The target is the Tol-pal system-associated acyl-CoA thioesterase of Gammaproteobacteria, possibly just one domain of it. The binding site spans several strands and nearby loops, mixing charged and hydrophobic side chains.

Target sequence: MEQKIDTFELPIRVYYEDTDAGGIVYHSTYLNFMERARTEWLMAKGVNLNTHAATANEMFVVRKLEIEYLQPAYLCDDLVVRSSIIKRSRTRALFEQIIMRNDEVLTKGIVEIVALDVESRRPKALPKFF

The binder is an antibody Fv, with heavy-chain (HC) and light-chain (LC) residues numbered sequentially along each chain. Residues without a chain label belong to the target.

Starting design: VH: EVQLQQSGPELVRPGASMKISCKASGYTFTSYSMNWVKQSHGKNLEWIGLIYPSIGDTSYNQKFKGKATLTVDKSSSTAYMELLSLTSEDSAVYYCARRAGSFRSRYALEYWGQGTTLTVSS VL: QAVVTQESALTTSPGETVTLTCRSSTGAVGDGHYANWVQEKPDHLFTGLIGGTNNRLPGVPARFSGSLIGDKAALTITGAQTEDEAIYFCALYYSDLYVFGGGTKLTVL

Here is the predicted structure of the unmutated complex.
């Protein structure tokens, strides 16, 4: 039995830069939307990304990403990226990230995050706010 | 005008299964999840689960896993809930409800069907 | 498992302001619970009123408003009308699970 923790939602408007000439969002752009949402999640926890590496000697990186493209997004769509932690261990957290238009699921992602020691580049324990 | 029209009342015996329909009109069926709610004793509400019609994915309240199965027929804009292995505790009014899609109102159960009364008796 | 608690009954008069509350057994209700309010009228006529704590759904009269007050979600009816006599449910969202309160019967005399 797995419980989602700290569901966070980020609204995103699709712009020209996100799409091909036909107004369809590039498959790689969905990854950028997910990254923006994880960034906003961190900032909502009080992390200052400009200084965090220096003050806490840690940075967060994606180790593994699994994504399903179910329905396309289009130019001028209003999207929501819903992000939740669905599993965590001492050094890893697993985000579920869902991209929606209205209440329709367009893209699903499972994203594994690891904390790294900035100087050694080795994994370290996740902070407790994960 | 958004409308959710449910199938009529049912009287069934213990151990049977039954399927409730919810026909949607007045909006794009595949753009919104369809949710199901149980009302017991004329008051208590419990969320059963939802289905995303465009892809068929479901999410269930743990209490109703194994009891309820949610499906859709996109061509008729109809959602279905099947209830299995009925007991007297399943006697209730069951509703379909469409969730709001806007960011500011997200997760709200906005439009509701008229309810389907299920009576399980020997 | 979370329990959501509402007043069982409240009485008001036409023109008065009344506030219904919605409390979580898990602690303070916040915007992350996405409190939503639903009205039940006879016979089993359910209508969504408020979502996302404070956003009035389309077609809902302006006298209905949602907020957080202290540790609770609240539905305020400013200038209650006789047709507002109904049962009002709140629901809180807990990690993909809705939990409904027991409902508040509002009488308008």
């Amino acid at each position: 039995m797995e419980q989602k923790i700290d569901t966070f939602e980020l609204p995103i408007r699709v712009y020209y830069e996100d799409t091909d000439a036909g107004g369809i969002v590039y498959h790689s752009t969905y990854l950028n939307f997910m990254e923006r949402a994880r960034t906003e999640w961190l900032m909502a926890k009080g992390v200052n990304l400009n200084t965090h590496a220096a003050t806490a000697n840690e940075m967060f990186v994606v180790r593994k990403l699994e994504i399903e493209y179910l329905q396309p997004a289009y130019l001028c769509d209003d999207l929501v990226v819903r992000s939740s932690i669905i599993k965590r261990s001492r050094t890893r957290a697993l985000f579920e990230q869902i991209i929606m238009r209205n209440d329709e699921v367009l893209t699903k992602g499972i994203v594994e995050i690891v904390a790294l020691d900035v100087e050694s580049r080795r994994p370290k324990a996740l902070p407790k706010f994960f | 005008e958004v409308q959710l029209q449910q199938s009529g009342p049912e009287l069934v015996r213990p151990g049977a299964s039954m399927k409730i329909s919810c026909k949607a009109s007045g909006y794009t069926f595949t753009s919104y999840s369809m949710n199901w709610v149980k009302q017991s004793h004329g008051k208590n509400l419990e969320w059963i689960g939802l289905i995303y019609p465009s892809i068929g994915d479901t999410s269930y309240n743990q209490k109703f896993k194994g009891k309820a199965t949610l499906t859709v027929d996109k061509s008729s804009s109809t959602a279905y809930m099947e209830l299995l292995s009925l007991t007297s505790e399943d006697s209730a009014v069951y509703y379909c409800a469409r969730r709001a899609g806007s960011f500011r109102s997200r997760y709200a159960l906005e439009y509701w069907g008229q309810g389907t009364t299920l009576t399980v008796s020997s | 498992q979370a329990v959501v608690t509402q007043e069982s009954a409240l009485t008001t008069s036409p023109g008065e302001t009344v506030t219904l509350t919605c409390r979580s057994s898990t602690g303070a209700v916040g915007d992350g619970h996405y409190a939503n309010w639903v009205q039940e009228k006879p016979d089993h006529l359910f209508t969504g009123l408020i979502g996302g704590t404070n956003n009035r759904l389309p077609g809902v009269p302006a006298r209905f408003s949602g907020s957080l007050i202290g540790d609770k979600a609240a539905l305020t009816i400013t200038g209650a009308q006789t047709e507002d006599e109904a049962i009002y449910f709140c629901a809180l969202y807990y990690s993909d699970l809705y939990v409904f309160g027991g409902g508040t019967k509002l009488t308008v005399l």

Initially, HC CDR-H1 meets the target loop around D103, CDR-H2 covers M100 and V105, CDR-H3 reaches E9, V80 and D103, and LC CDR-L3 meets K4 and R82. All structures and binding effects here are computed estimates that still await testing in the laboratory.

## Step 1: HC 52 and 103

In HC Y52->L / HC F103->Y, the original tyrosine rests on M100 and V105, and the phenylalanine on E9, P11 and V80. The pair is disfavored by the calculation. No reliable pose emerges, so contacts cannot explain why, and the starting design stays.

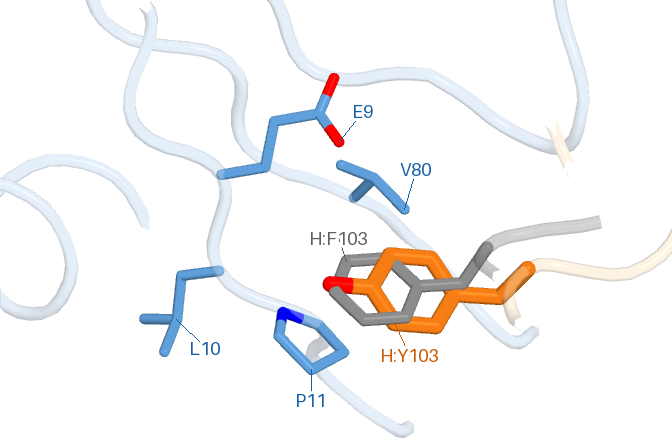
HC F103->Y near E9, P11 and V80, with the old side chain gray, the new one orange and target residues blue. The close-ups each come from a single predicted structure, whose polar contacts are dashed; the description keeps to bonds found in a majority of the models.

## Step 2: HC 31 and LC 96

Next comes HC S31->K / LC D96->N. The serine makes backbone hydrogen bonds with D103 and E104; the aspartate forms salt bridges with K4 and R82 but lies near E96.

Predicted binding is improved, and this becomes the best design so far. The pose shifts: HC K31 lies against E104, keeping that backbone bond, while LC N96 touches T7 and hydrogen-bonds to R82. HC D57 now pairs with K4, and HC Y52 reaches R82. Relief of repulsion between LC 96 and E96 may help, as may lysine beside acidic E104.

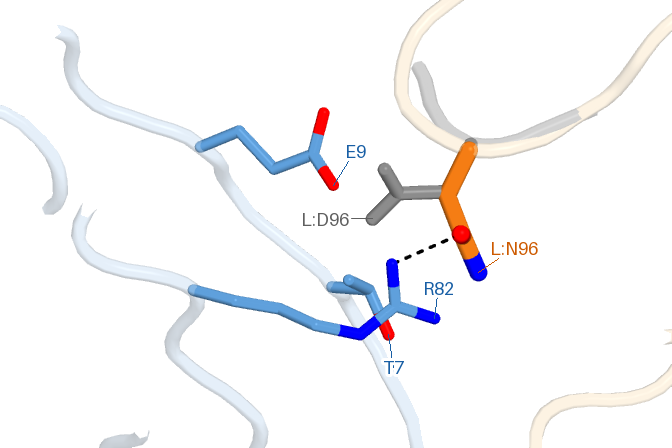
LC D96->N near T7, E9 and R82, with the old binder laid onto the new pose.

## Step 3: LC 31 and 93

LC D31->A / LC Y93->F changes an aspartate with no lasting target contact and a tyrosine hydrogen-bonded to E9. The calculation strongly disfavors the result. LC F93 only grazes E9, and HC S59 and LC N96 lose their hydrogen bonds to R82. The missing hydroxyl is a plausible cause, though the alanine could act indirectly.

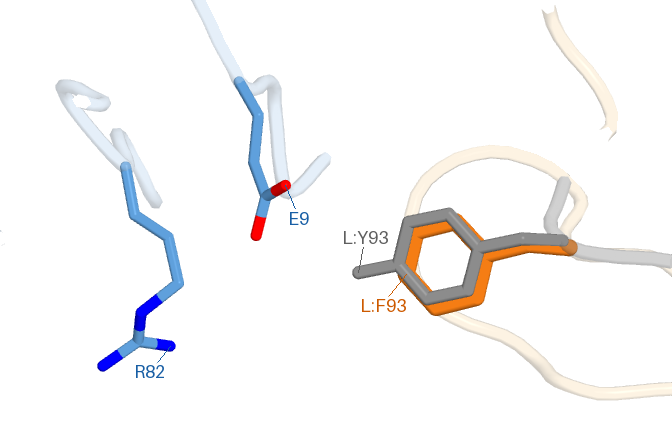
LC Y93->F beside E9 and R82.

## Step 4: LC 93 and 96

LC Y93->K / LC N96->H replaces the tyrosine bonded to E9 and the asparagine contacting T7 and R82. Predicted binding is essentially unchanged, so the step 2 design stays. LC K93 forms a salt bridge with E9, perhaps standing in for the hydroxyl. LC H96 keeps only T7, whose backbone gains a hydrogen bond from LC S95.

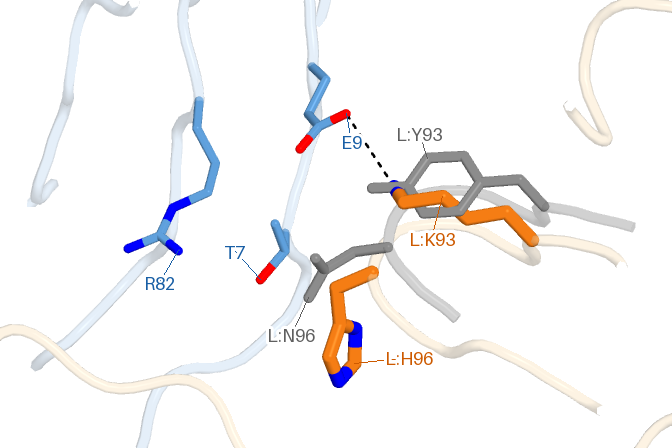
LC Y93->K / LC N96->H near T7, E9 and R82.

## Step 5: HC 52 and 103

Before HC Y52->I / HC F103->M, the tyrosine covers R82, M100 and V105, while the phenylalanine touches D78 and bonds to N102 through its backbone. The change is computed to be very unfavorable. HC I52 reaches only M100, and HC M103 touches D78 and N102 without the hydrogen bond. Aliphatic side chains may cover these surfaces less well than rings.

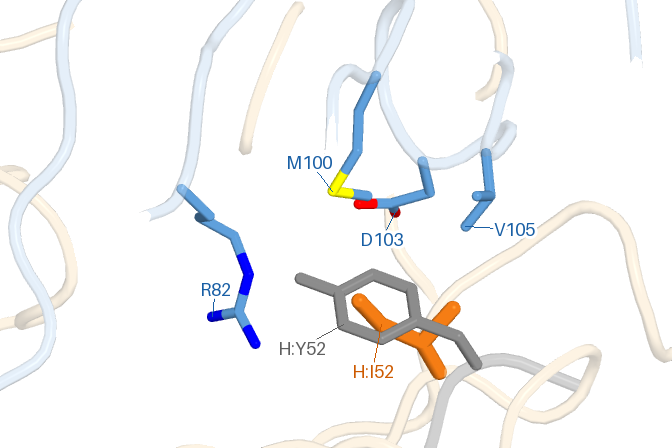
HC Y52->I among R82, M100, D103 and V105.

## Step 6: HC 103 and LC 95

HC F103->L / LC S95->G alters the ring on D78 and a serine that just brushes T7. Predicted binding is sharply reduced. The leucine keeps D78 but loses the backbone bond to N102, and HC R106 leaves V80. Either the smaller side chain or the flexible glycine might unsettle the loops.

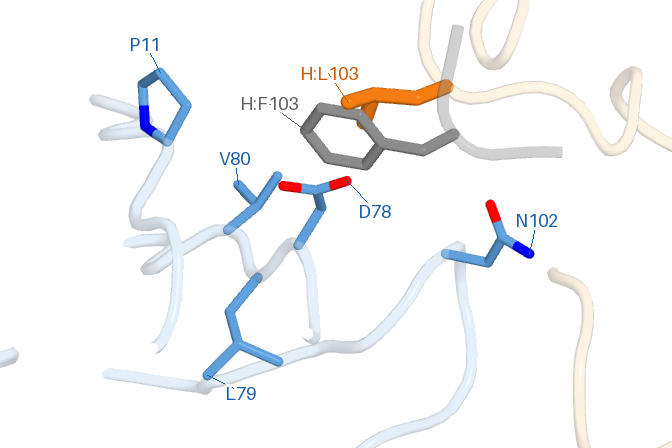
HC F103->L near D78, V80 and N102.

## Step 7: HC 52 and 103

With HC Y52->R / HC F103->Y, the residues replaced are the ring over R82, M100 and V105 and the ring against D78. This is heavily disfavored by the calculation, which finds no dependable pose. Arginine might be repelled by R82, but no contacts support that guess.

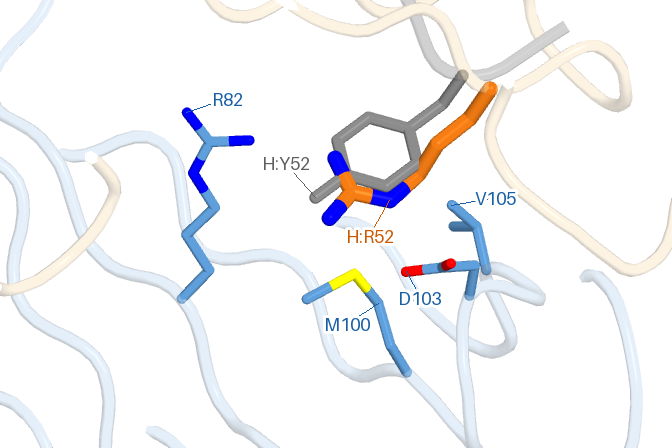
HC Y52->R near R82, M100 and V105.

## Step 8: HC 33 and 106

In HC S33->G / HC R106->N, the serine holds D103 through both side chain and backbone, and the arginine leans on V80. The pair is computed to be highly unfavorable. Glycine retains only the backbone bond, asparagine finds no stable partner, and HC G101 loses its bond to N102. Both shortened side chains probably give up useful contacts.

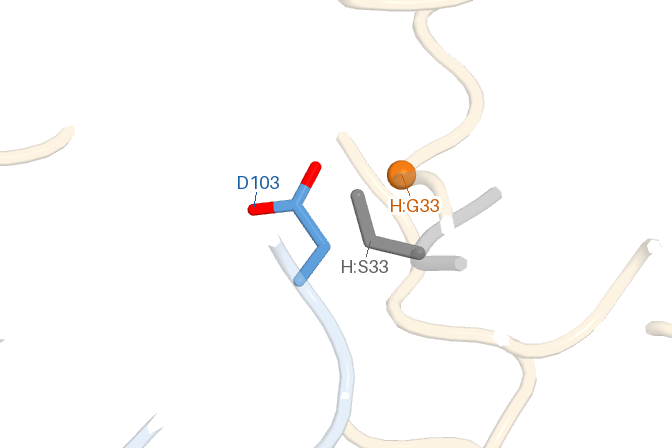
HC S33->G beside D103.

## Step 9: HC 31 and 103

HC K31->R / HC F103->L exchanges the lysine on E104 and the phenylalanine on D78 and N102. Predicted binding is greatly reduced, and the pose is uncertain. Since arginine preserves the charge and this leucine also appears in step 6, suspicion falls on the leucine, without proof.

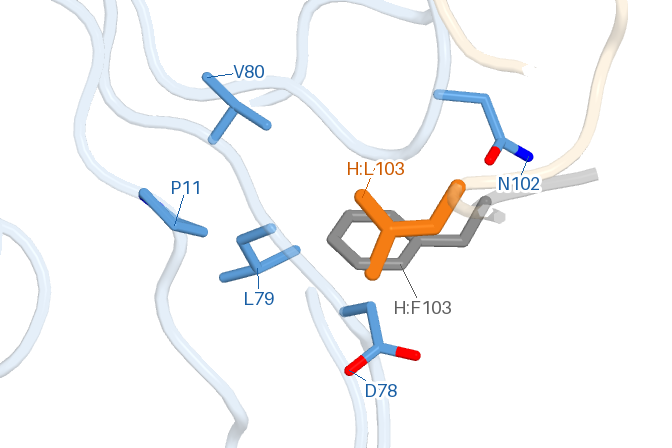
HC F103->L near P11, D78, V80 and N102.

## Step 10: HC 31 and 59

HC K31->E / HC S59->R acts on the lysine against E104 and a serine hydrogen-bonded to R82. The calculation strongly disfavors it and yields no trustworthy pose. Each mutation brings a charge toward a like charge on the target, so repulsion is a reasonable inference.

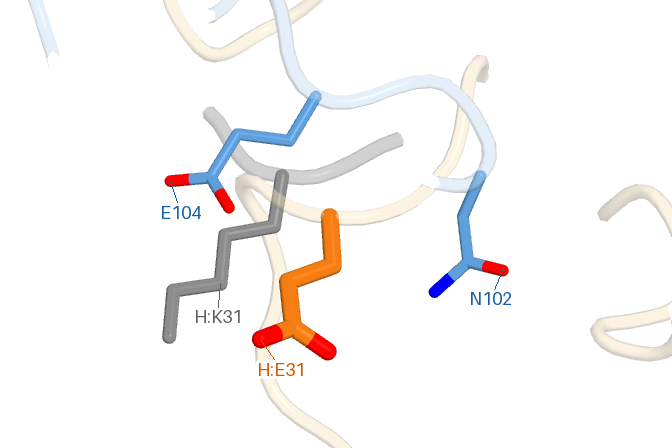
HC K31->E near N102 and E104.

## Step 11: HC 107 and LC 93

HC Y107->R / LC Y93->F replaces two tyrosines that both touch and hydrogen-bond to E9. Predicted binding is much reduced. HC R107 forms a salt bridge with E9, but LC F93 loses steady contact. One charge pair apparently cannot make up for both tyrosines.

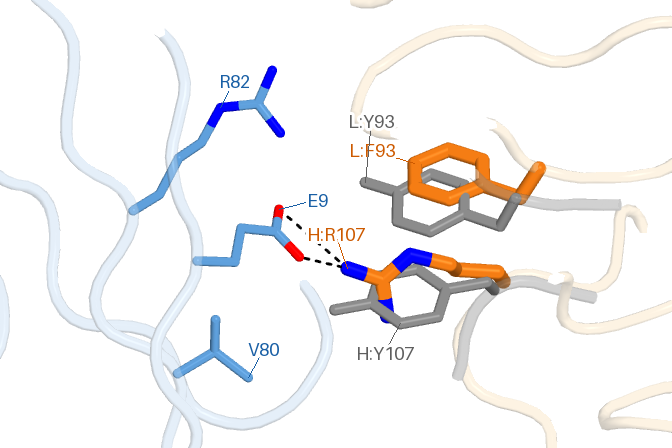
HC Y107->R / LC Y93->F near E9, V80 and R82.

## Step 12: HC 57 and LC 96

In HC D57->N / LC N96->K, the aspartate pairs with K4, touches I98 and lies near E96; the asparagine contacts T7 and R82. The combination is computed to be very unfavorable, with no credible pose. Lysine near R82 may be costly, as may removing the charge that pairs with K4.

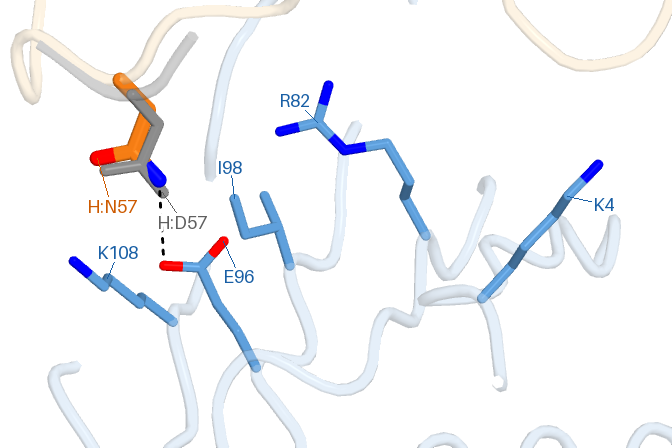
HC D57->N near K4, E96 and I98.

## Step 13: HC 33 and 57

HC S33->L / HC D57->R removes the serine bonded to D103 and the aspartate paired with K4. It is strongly disfavored by the calculation, and the binder's placement is unresolved. Leucine could crowd D103, and arginine could repel K4.

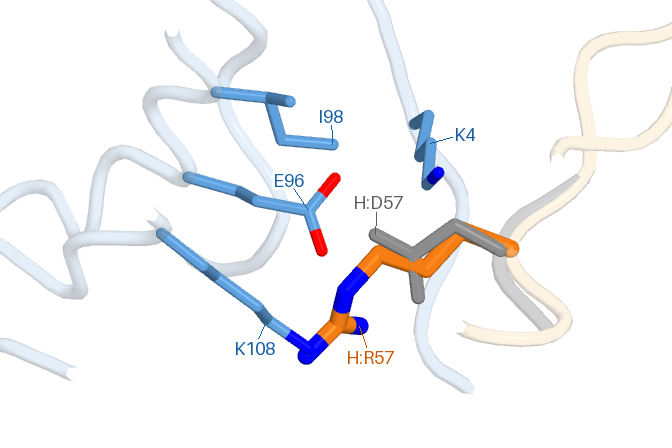
HC D57->R near K4, E96 and K108, with the variant laid onto the earlier design's pose.

## Step 14: HC 57 and LC 95

HC D57->Y / LC S95->R changes the partner of K4 and the serine skimming T7. Predicted binding stays about level, and the step 2 design is kept. HC Y57 spreads across K4, R82, E96 and I98 and hydrogen-bonds to R82, while LC R95 has no lasting contact. Broader packing may offset the lost salt bridge.

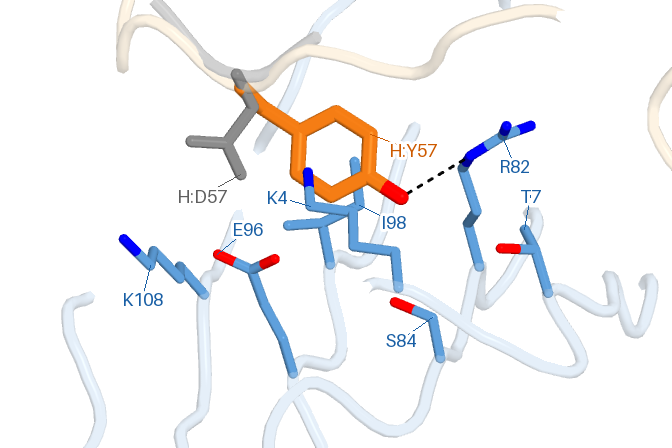
HC D57->Y among K4, R82, E96 and I98.

## Step 15: HC 31 and 103

HC K31->S / HC F103->T restores the original serine in place of the lysine on E104 and replaces the ring on D78. The calculation finds this very unfavorable. The pose shifts: HC T103 touches V80, and two contacts gained in step 2, HC D57 with K4 and HC Y52 with R82, disappear. Either replaced residue may have helped hold that pose.

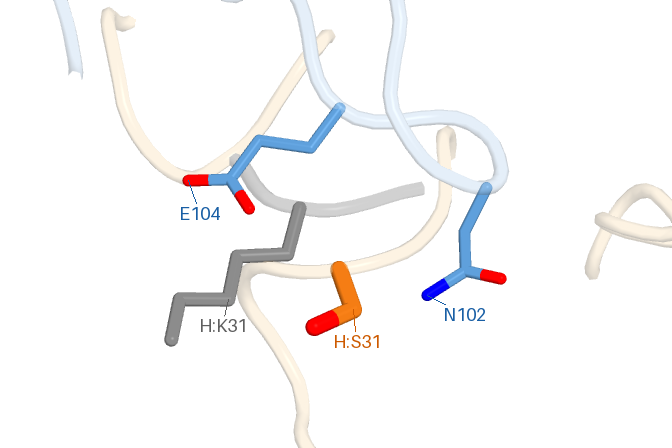
HC K31->S beside N102 and E104.

## Step 16: LC 95 and 96

In LC S95->N / LC N96->T, the serine grazes T7, while the asparagine touches T7 and hydrogen-bonds to R82. The pair is strongly favored by the calculation and is carried forward. LC N95 still only grazes T7, but LC T96 nestles against T7, E9 and R82, and HC Y52 gains I98. Threonine's compact, branched shape may fit better, although the two mutations are not tested separately.

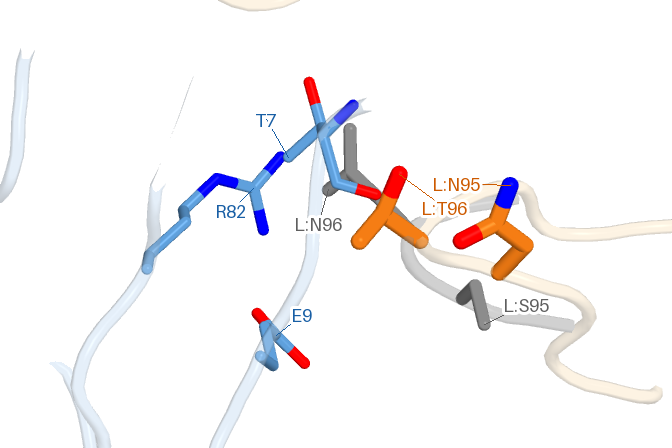
LC S95->N / LC N96->T near T7, E9 and R82.

## What this target wants

The best design overall comes from step 16 and differs from the start by HC S31->K / LC S95->N / LC D96->T. Its modelled interface is confident and its predicted binding greatly improved.

Final design: VH: EVQLQQSGPELVRPGASMKISCKASGYTFTKYSMNWVKQSHGKNLEWIGLIYPSIGDTSYNQKFKGKATLTVDKSSSTAYMELLSLTSEDSAVYYCARRAGSFRSRYALEYWGQGTTLTVSS VL: QAVVTQESALTTSPGETVTLTCRSSTGAVGDGHYANWVQEKPDHLFTGLIGGTNNRLPGVPARFSGSLIGDKAALTITGAQTEDEAIYFCALYYNTLYVFGGGTKLTVL

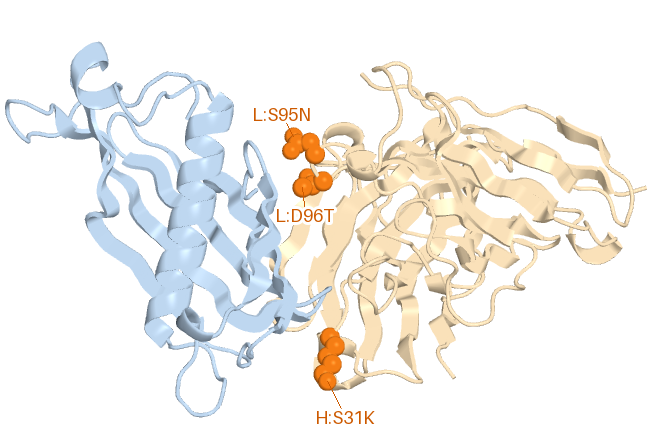
The whole final complex, with the target pale blue, the binder pale orange and side chains that differ from the start as orange spheres.

Because every step pairs mutations, preferences at single positions remain inferences. Along the N102 to E104 loop, the predictions favor backbone hydrogen bonds, lysine at HC 31, a small hydroxyl at HC 33, and HC R99 paired with D103. They favor tyrosine at HC 52 over R82, I98, M100 and V105, phenylalanine at HC 103 against D78, and a long side chain at HC 106 on V80.

E9 appears to want hydrogen-bond donors: tyrosine at HC 107 and tyrosine, or possibly lysine, at LC 93. Around R82, the predictions favor small, neutral polar residues, namely HC S59 and LC T96, the latter alongside LC N95. Facing K4, HC 57 suits aspartate or perhaps tyrosine.

The predictions disfavor designs that replace the rings at HC 52 or 103, put phenylalanine at LC 93, place an acid beside E104, or add positive charge at HC 52, 57 or 59 or LC 96, near K4 and R82.